# Tuning a minibinder against Exonuclease 1

The target is Exonuclease 1 from Eumetazoa, possibly just one domain of it: MGIQGLLPLLKPIQKPVSIAEDFAGQVIGVDAYCWLHKGAYGCAMELVEGKKSFIYVNYILKRVNMLLHFNVKPILVFDGSYLPSKAGQEARRRKTRQENKAKGLAFLRAGNRQQAQECFQKCVDITPEMALEVIKECRKKGVDCIVAPYEADAQLAYLMKAGIAQAIISEDSDLLVYGCQKVLYM

The starting binder is a 67-residue minibinder: MSELEKLAEELIRLAERSKDKEIADLLLEQFYQSLEMAEKDPDFRKDFEKGAPNQLRNMREILRKKQ

Backbone model:
């Protein structure tokens, strides 16, 4: 009922996008979580201060470019939870982030940048805007991106099952249950 | 009409009015791809049904900020 009722509503705006059909080489699904988090870690202070930073974008693009250099087509998969909901758990996480932000600012005013950075790194969170910025830049390079409806691991498993991707880059061991094979990334 | 269908209709209306057409098109494409996959694979459909309402609500909030 629900899914079948949605297809007619969406057909007029559908654009013909087929990641696997447009690629003649090897396709690898990438769990973007680790790359996003590591990239954001390197610019935690800027992000906490509300400054616009492209360091996390460049971090990810460097790895994307490396895969493209080896004639590998990446499909970056983003967890649906990166688009946060209004949950009570969010209120608690916000309080903890505010506390660490306050500590980091105090260290920064005292001239202790190392301790300030450690505090700021504890309050880094991946926002929808950050994920969208990465997606926009990747699409400019012709790199396919998918935002999973729920968990990235289920989305990656589907790509393998459907034959769209031939391997997965992820640090999540749960993908081994789906017969996925981890690929060491760097 | 189901909650999911109502959310999808609202997303479509917001996307049509969005000043950021690149993001609007991207979000609609992402949802459509997920729906197509859910239609083809019963195991993926279980994951889609768990997350799709929240995904649509979050996409709606993104588009509202882009007005």
């Amino acid at each position: 009922m629900g899914i079948q009722g949605l297809l007619p509503l969406l057909k007029p705006i559908q654009k013909p996008v087929s990641i696997a059909e447009d690629f003649a080489g090897q396709v690898i699904g990438v769990d973007a979580y680790c790359w996003l988090h590591k990239g954001a870690y390197g610019c935690a202070m800027e992000l906490v201060e509300g400054k616009k930073s492209f360091i996390y974008v460049n971090y990810i693009l460097k790895r994307v470019n490396m895969l493209l250099h080896f004639n590998v087509k990446p499909i970056l998969v983003f967890d649906g939870s990166y688009l946060p909901s209004k949950a009570g758990q969010e209120a608690r996480r916000r309080k903890t982030r505010q506390e660490n932000k306050a500590k980091g600012l105090a260290f920064l005013r005292a001239g202790n940048r190392q301790q300030a950075q450690e505090c700021f790194q504890k309050c880094v969170d991946i926002t929808p805007e950050m994920a969208l910025e990465v997606i926009k830049e990747c699409r400019k390079k012709g790199v396919d991106c998918i935002v999973a409806p729920y968990e990235a691991d289920a989305q990656l498993a589907y790509l393998m099952k459907a034959g769209i991707a031939q391997a997965i880059i992820s640090e999540d061991s749960d993908l081994l249950v789906y017969g996925c094979q981890k690929v060491l990334y760097m | 009409m189901s909650e999911l269908e109502k959310l999808a209709e609202e997303l479509i209306r917001l996307a049509e009015r969005s000043k950021d057409k690149e993001i609007a098109d991207l979000l609609l494409e992402q949802f459509y791809q997920s729906l197509e996959m859910a239609e083809k694979d019963p195991d993926f459909r279980k994951d889609f049904e768990k997350g799709a309402p929240n995904q649509l609500r979050n996409m709606r909030e993104i588009l509202r900020k882009k007005q």

The site combines a helical face of the target (E129, L132, I135, K136, R139), a strand (C145 to A148), a loop (P149 to E151) and the following helix (A154, Q155, Y158, K161). The binder lays its second and third helices across this surface. All structures and binding outcomes here are computed rather than measured.

Every mutation is in the binder, and each design is compared with the parent sequence, meaning the best one so far.

## Y32->H

Y32, on helix 2, has no lasting contact with the target. Does Y32->H make the binder stickier?

No, it is predicted to be about equally sticky. Histidine finds no partner either, which probably explains why exchanging one polar ring for another matters little. The parent sequence keeps Y32.

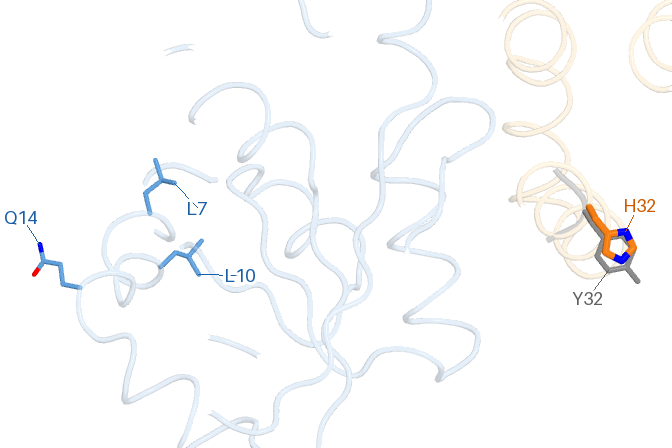
Y32->H, with the old side chain in gray, the new one in orange, and target residues L7, L10 and Q14 in blue. Each close-up shows one of several predicted models, with close polar atoms joined by dashes; the discussion ignores those that don't recur across predictions.

## E39->M

E39, further along helix 2, also lacks a regular partner on the target. Is E39->M worth synthesizing for tighter binding?

Probably not, as predicted binding looks unchanged. A hydrophobic side chain generally needs a surface to cover, and this methionine settles against none on the target. E39 stays.

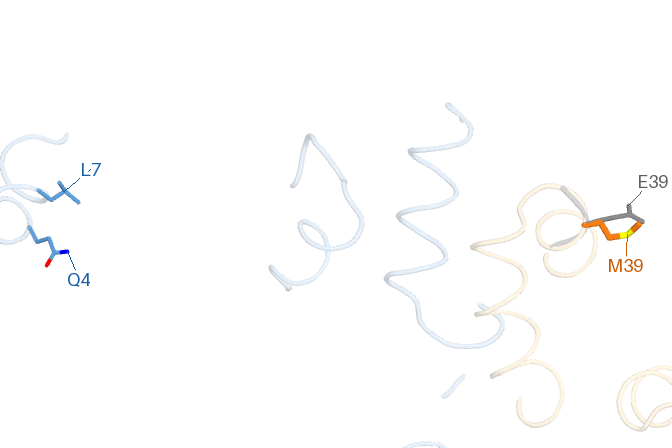
E39->M, shown with target residues Q4 and L7.

## F31->L

F31 is a helix 2 aromatic that does not consistently touch the target. Does F31->L strengthen or weaken the complex?

It weakens the modelled complex, so F31 stays. The leucine variant cannot be placed reliably on the target. Direct contacts do not explain the loss, though the larger ring may support the binder's own fold.

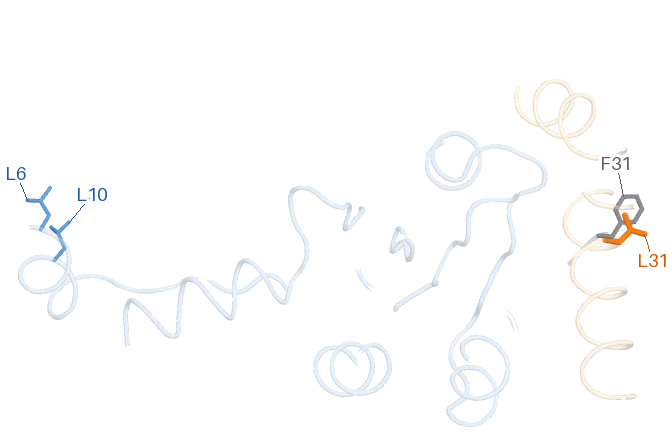
F31->L, shown with target residues L6 and L10.

## G51->F

G51, on helix 3, just grazes target P149 and Y150. Does binding rise after G51->F?

No, predicted binding falls sharply, and the mutation is dropped. The binder's position becomes uncertain. Glycine has no side chain and probably lets the helix lie close to the target loop, where a bulky ring would not fit.

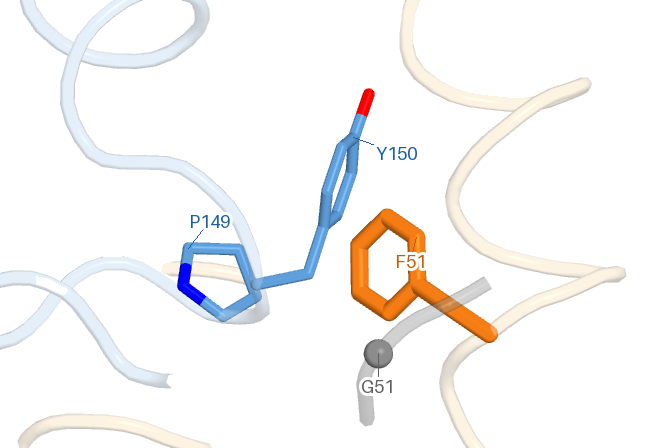
G51->F, shown with target residues P149 and Y150.

## G51->N

G51->N puts a smaller, polar side chain at the same spot beside target P149 and Y150. How does predicted affinity change?

It falls steeply, again without a dependable bound arrangement. Since aromatic and polar replacements both fare badly, the likely constraint is space. The parent sequence keeps G51.

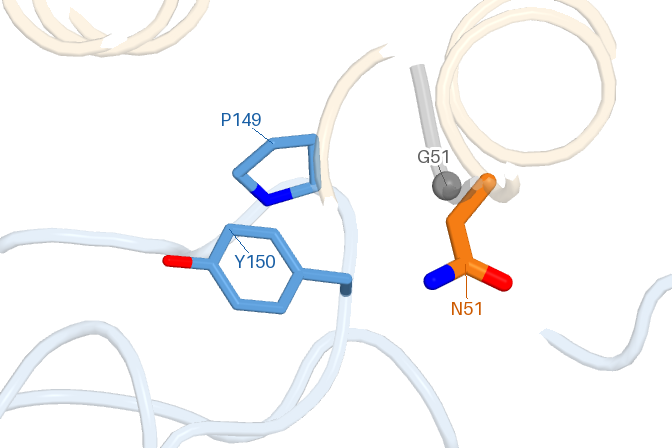
G51->N, shown with target residues P149 and Y150.

## F31->T

F31->T replaces the helix 2 ring, which has no regular target partner, with a small polar side chain. Does it make the binder stickier?

No, it is predicted to be far less sticky, and its placement is unclear. Threonine gives up more hydrophobic bulk than leucine and suits helices less well, so the larger loss fits a possible structural role for F31, which is retained.

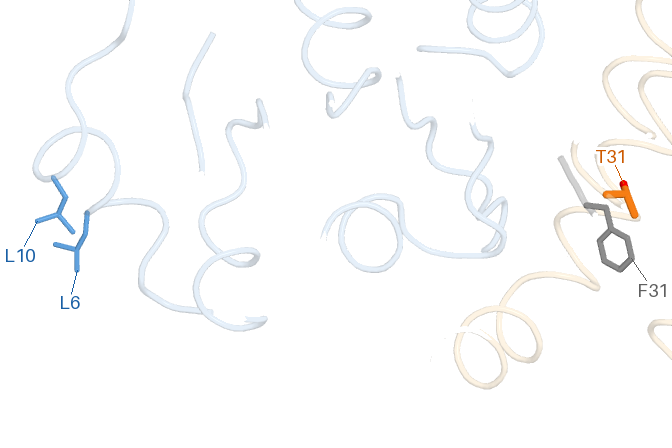
F31->T, shown with target residues L6 and L10.

## D43->Q and R45->E

On helix 3, D43 forms a salt bridge with target K161, while R45 makes no persistent target contact. Is a design with D43->Q and R45->E worth synthesizing?

No, it is expected to bind worse, and neither mutation is kept. No trustworthy arrangement of the complex emerges. Neutral glutamine cannot form the salt bridge, but the charge reversal at position 45 could also contribute, and this design cannot separate the two.

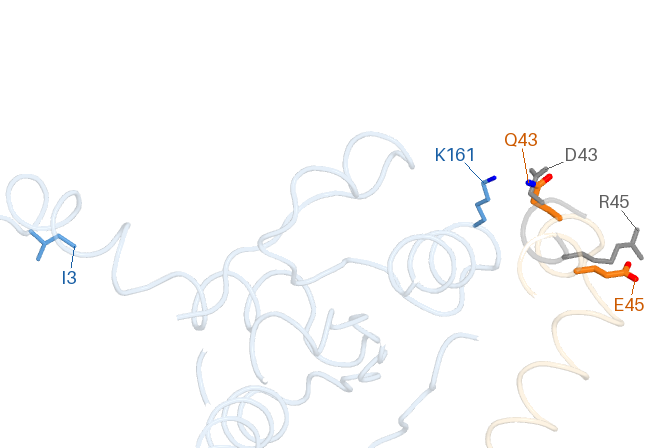
D43->Q and R45->E, shown with target residues I3 and K161.

## Y32->F

Y32->F removes the hydroxyl from the helix 2 tyrosine, which has no stable hold on the target. Does this strengthen or weaken the complex?

It does neither in the prediction, so Y32 remains. Phenylalanine also stays unengaged, and binder Q55 loses its packing against target P149 at no evident cost. Position 32 seems tolerant of the rings tried.

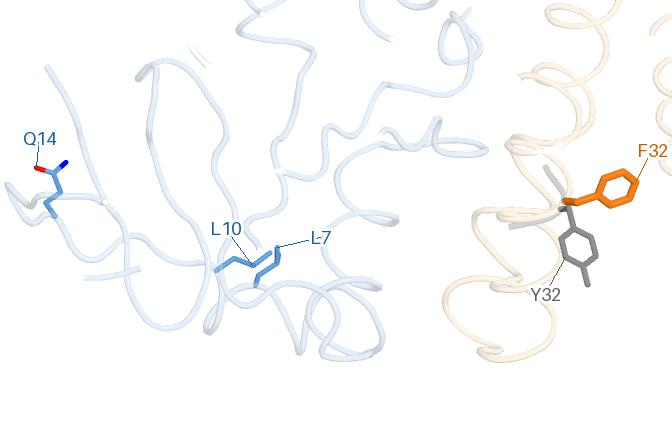
Y32->F, shown with target residues L7, L10 and Q14.

## N58->M

N58 sits on helix 3 without a consistent target partner. Does binding rise after N58->M?

Yes, predicted binding rises, and this design becomes the parent sequence. M58 rests against target P128. Its longer, nonpolar side chain probably covers a part of the proline ring that asparagine leaves exposed, and methionine also tends to favor helices.

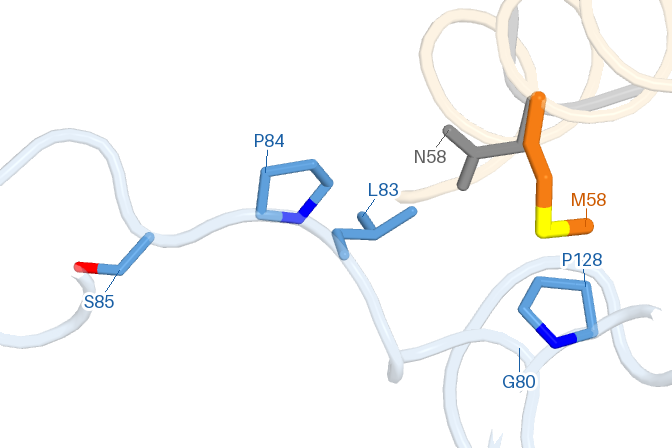
N58->M, shown with target residues G80, L83, P84, S85 and P128.

## Q33->M

Q33, on helix 2, brushes C145 and I146 of the target strand. What happens to predicted affinity with Q33->M?

It rises, and M33 joins M58 in the parent sequence. The contacts offer no clear reason: methionine only skims target C145, and binder Q55 loses a hydrogen bond to the backbone of target A148.

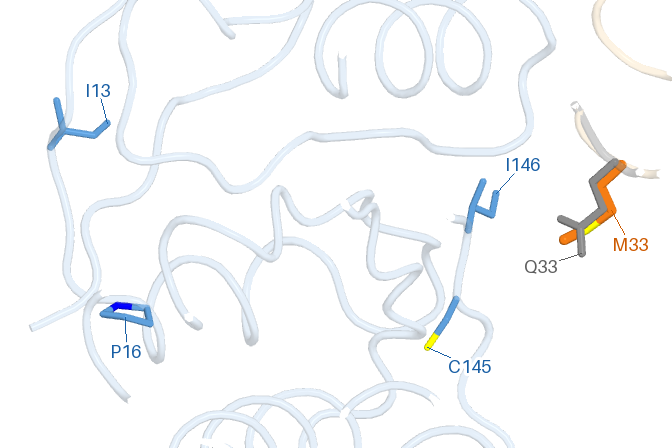
Q33->M, shown with target residues I13, P16, C145 and I146.

## K66->R

K66, near the end of helix 3, has no lasting target contact, although its neighbor K65 pairs with target E129. Does K66->R make the binder stickier?

Yes, it is predicted to be stickier, and R66 is carried forward. Arginine forms a salt bridge with target E129 while binder K65 loses its own. The broad guanidinium group may meet the carboxylate at a better distance or angle.

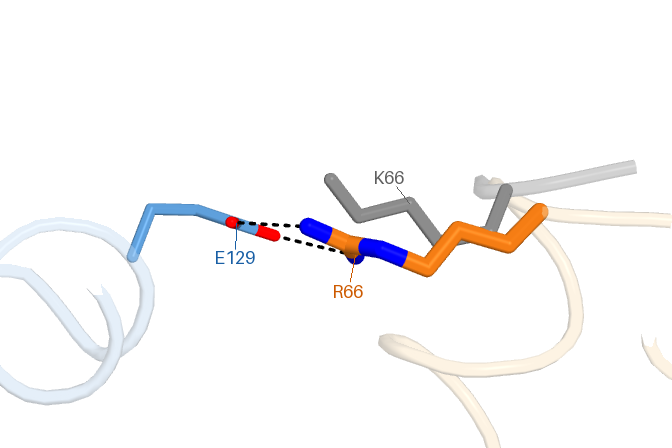
K66->R, shown with target residue E129.

## Q55->E

Q55, on helix 3, hydrogen-bonds to the backbone of target V147 and lies against target P149. Is Q55->E worth making for tighter binding?

No, it is predicted to bind far worse, with no well-defined position on the target. Glutamate has nearly the same shape but lacks glutamine's amide hydrogen-bond donor. It probably forfeits the backbone bond and leaves an unpaired charge in the interface. Q55 stays.

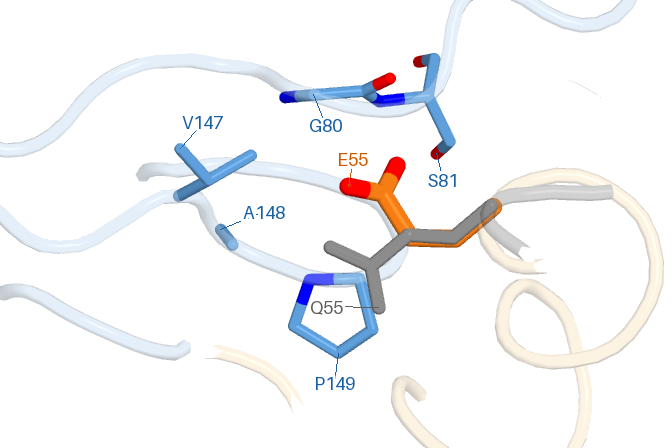
Q55->E, shown with target residues G80, S81, V147, A148 and P149.

## L26->I and M58->Y

L26, on helix 2, rests on target I135 and R139, while M58, on helix 3, now touches target L83 as well as P128. Do L26->I and M58->Y together strengthen or weaken the complex?

They strengthen the modelled complex, and both enter the parent sequence. I26 keeps leucine's partners. Y58 lies against target L83, P84 and P128 and hydrogen-bonds to the P84 backbone and to E90.

Elsewhere, binder E22 meets target K136, and binder N54 hydrogen-bonds to the backbone of target L83. Less favorably, binder D47 sits near the like-charged target E151, and binder R66 loses its bridge to target E129. Tyrosine's ring and hydroxyl plausibly suit a nonpolar patch with a polar rim, but neither mutation is tested alone, so the gain belongs to the pair.

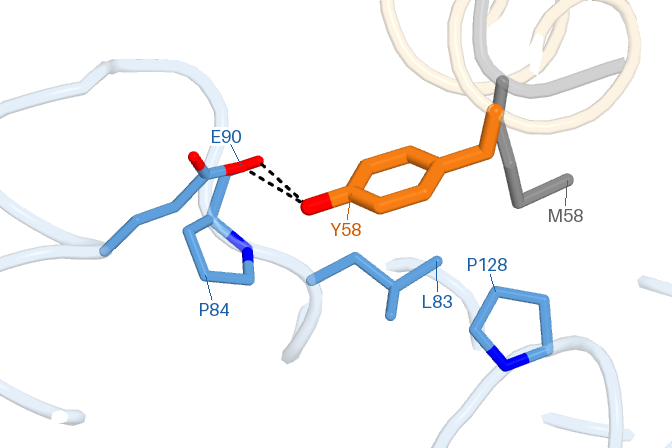
M58->Y, shown with target residues L83, P84, E90 and P128.

## M37->G

M37, on helix 2, leans on target Y158. Does binding rise when M37->G removes that side chain?

No, predicted binding stays flat, and M37 is retained. Glycine makes only glancing contact with target Y158, suggesting that the methionine's packing adds little, perhaps because binder D41 and F44 also cover that tyrosine.

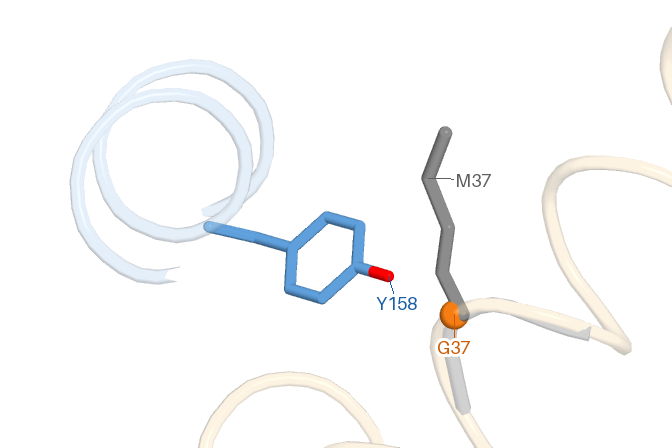
M37->G, shown with target residue Y158 and the old binder laid onto the new pose.

## A52->L

A52, on helix 3, lightly touches target P149. How does predicted affinity respond to A52->L?

It falls, so A52 stays. Leucine gains no lasting target contact, and two hydrogen bonds to the target backbone disappear: binder Q55 to V147, and binder Y58 to P84. The extra bulk may shift helix 3 out of position.

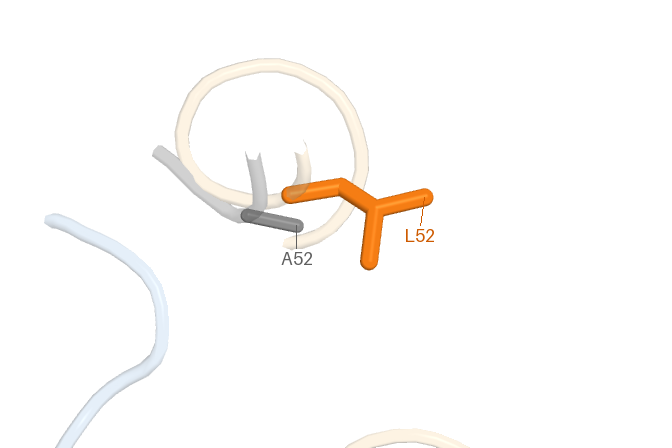
A52->L, with no target residue close enough to be drawn.

## The resulting binder and what the target favors

The best design overall carries L26->I, Q33->M, N58->Y (by way of methionine) and K66->R: MSELEKLAEELIRLAERSKDKEIADILLEQFYMSLEMAEKDPDFRKDFEKGAPNQLRYMREILRKRQ

It is predicted to bind far better than the starting binder, and its interface is modelled with confidence.

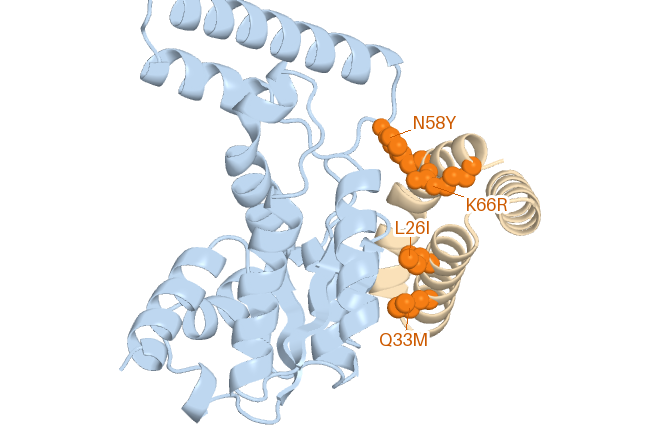
The whole final complex, with the target in pale blue, the binder in pale orange and the side chains that differ from the start as orange spheres.

The predictions favor hydrophobic packing held in register by hydrogen bonds to the target backbone. Binder I23, I26, L27 and I62 cover the target helix around L132 and I135, while binder F44 and F48 meet target P149. The amides of binder Q30 and Q55 bond to the target strand. Binder Y58, supported by N54 and R57, offers a ring and a hydroxyl to the target patch around P84, E90 and P128.

Complementary charges complete the modelled interface: binder E29 pairs with target R139, and binder D41 and D43 with target K161. Target E129 takes a basic residue near the binder's end, K65 in the final design. Many of these interface positions are never mutated alone, so their importance is inferred from contacts.

The predictions also favor methionine at binder position 33, phenylalanine at 31, glycine at 51 and alanine at 52, although these touch the target little if at all. They argue against shrinking F31, adding bulk at 51 or 52, making Q55 acidic, or combining D43->Q with R45->E.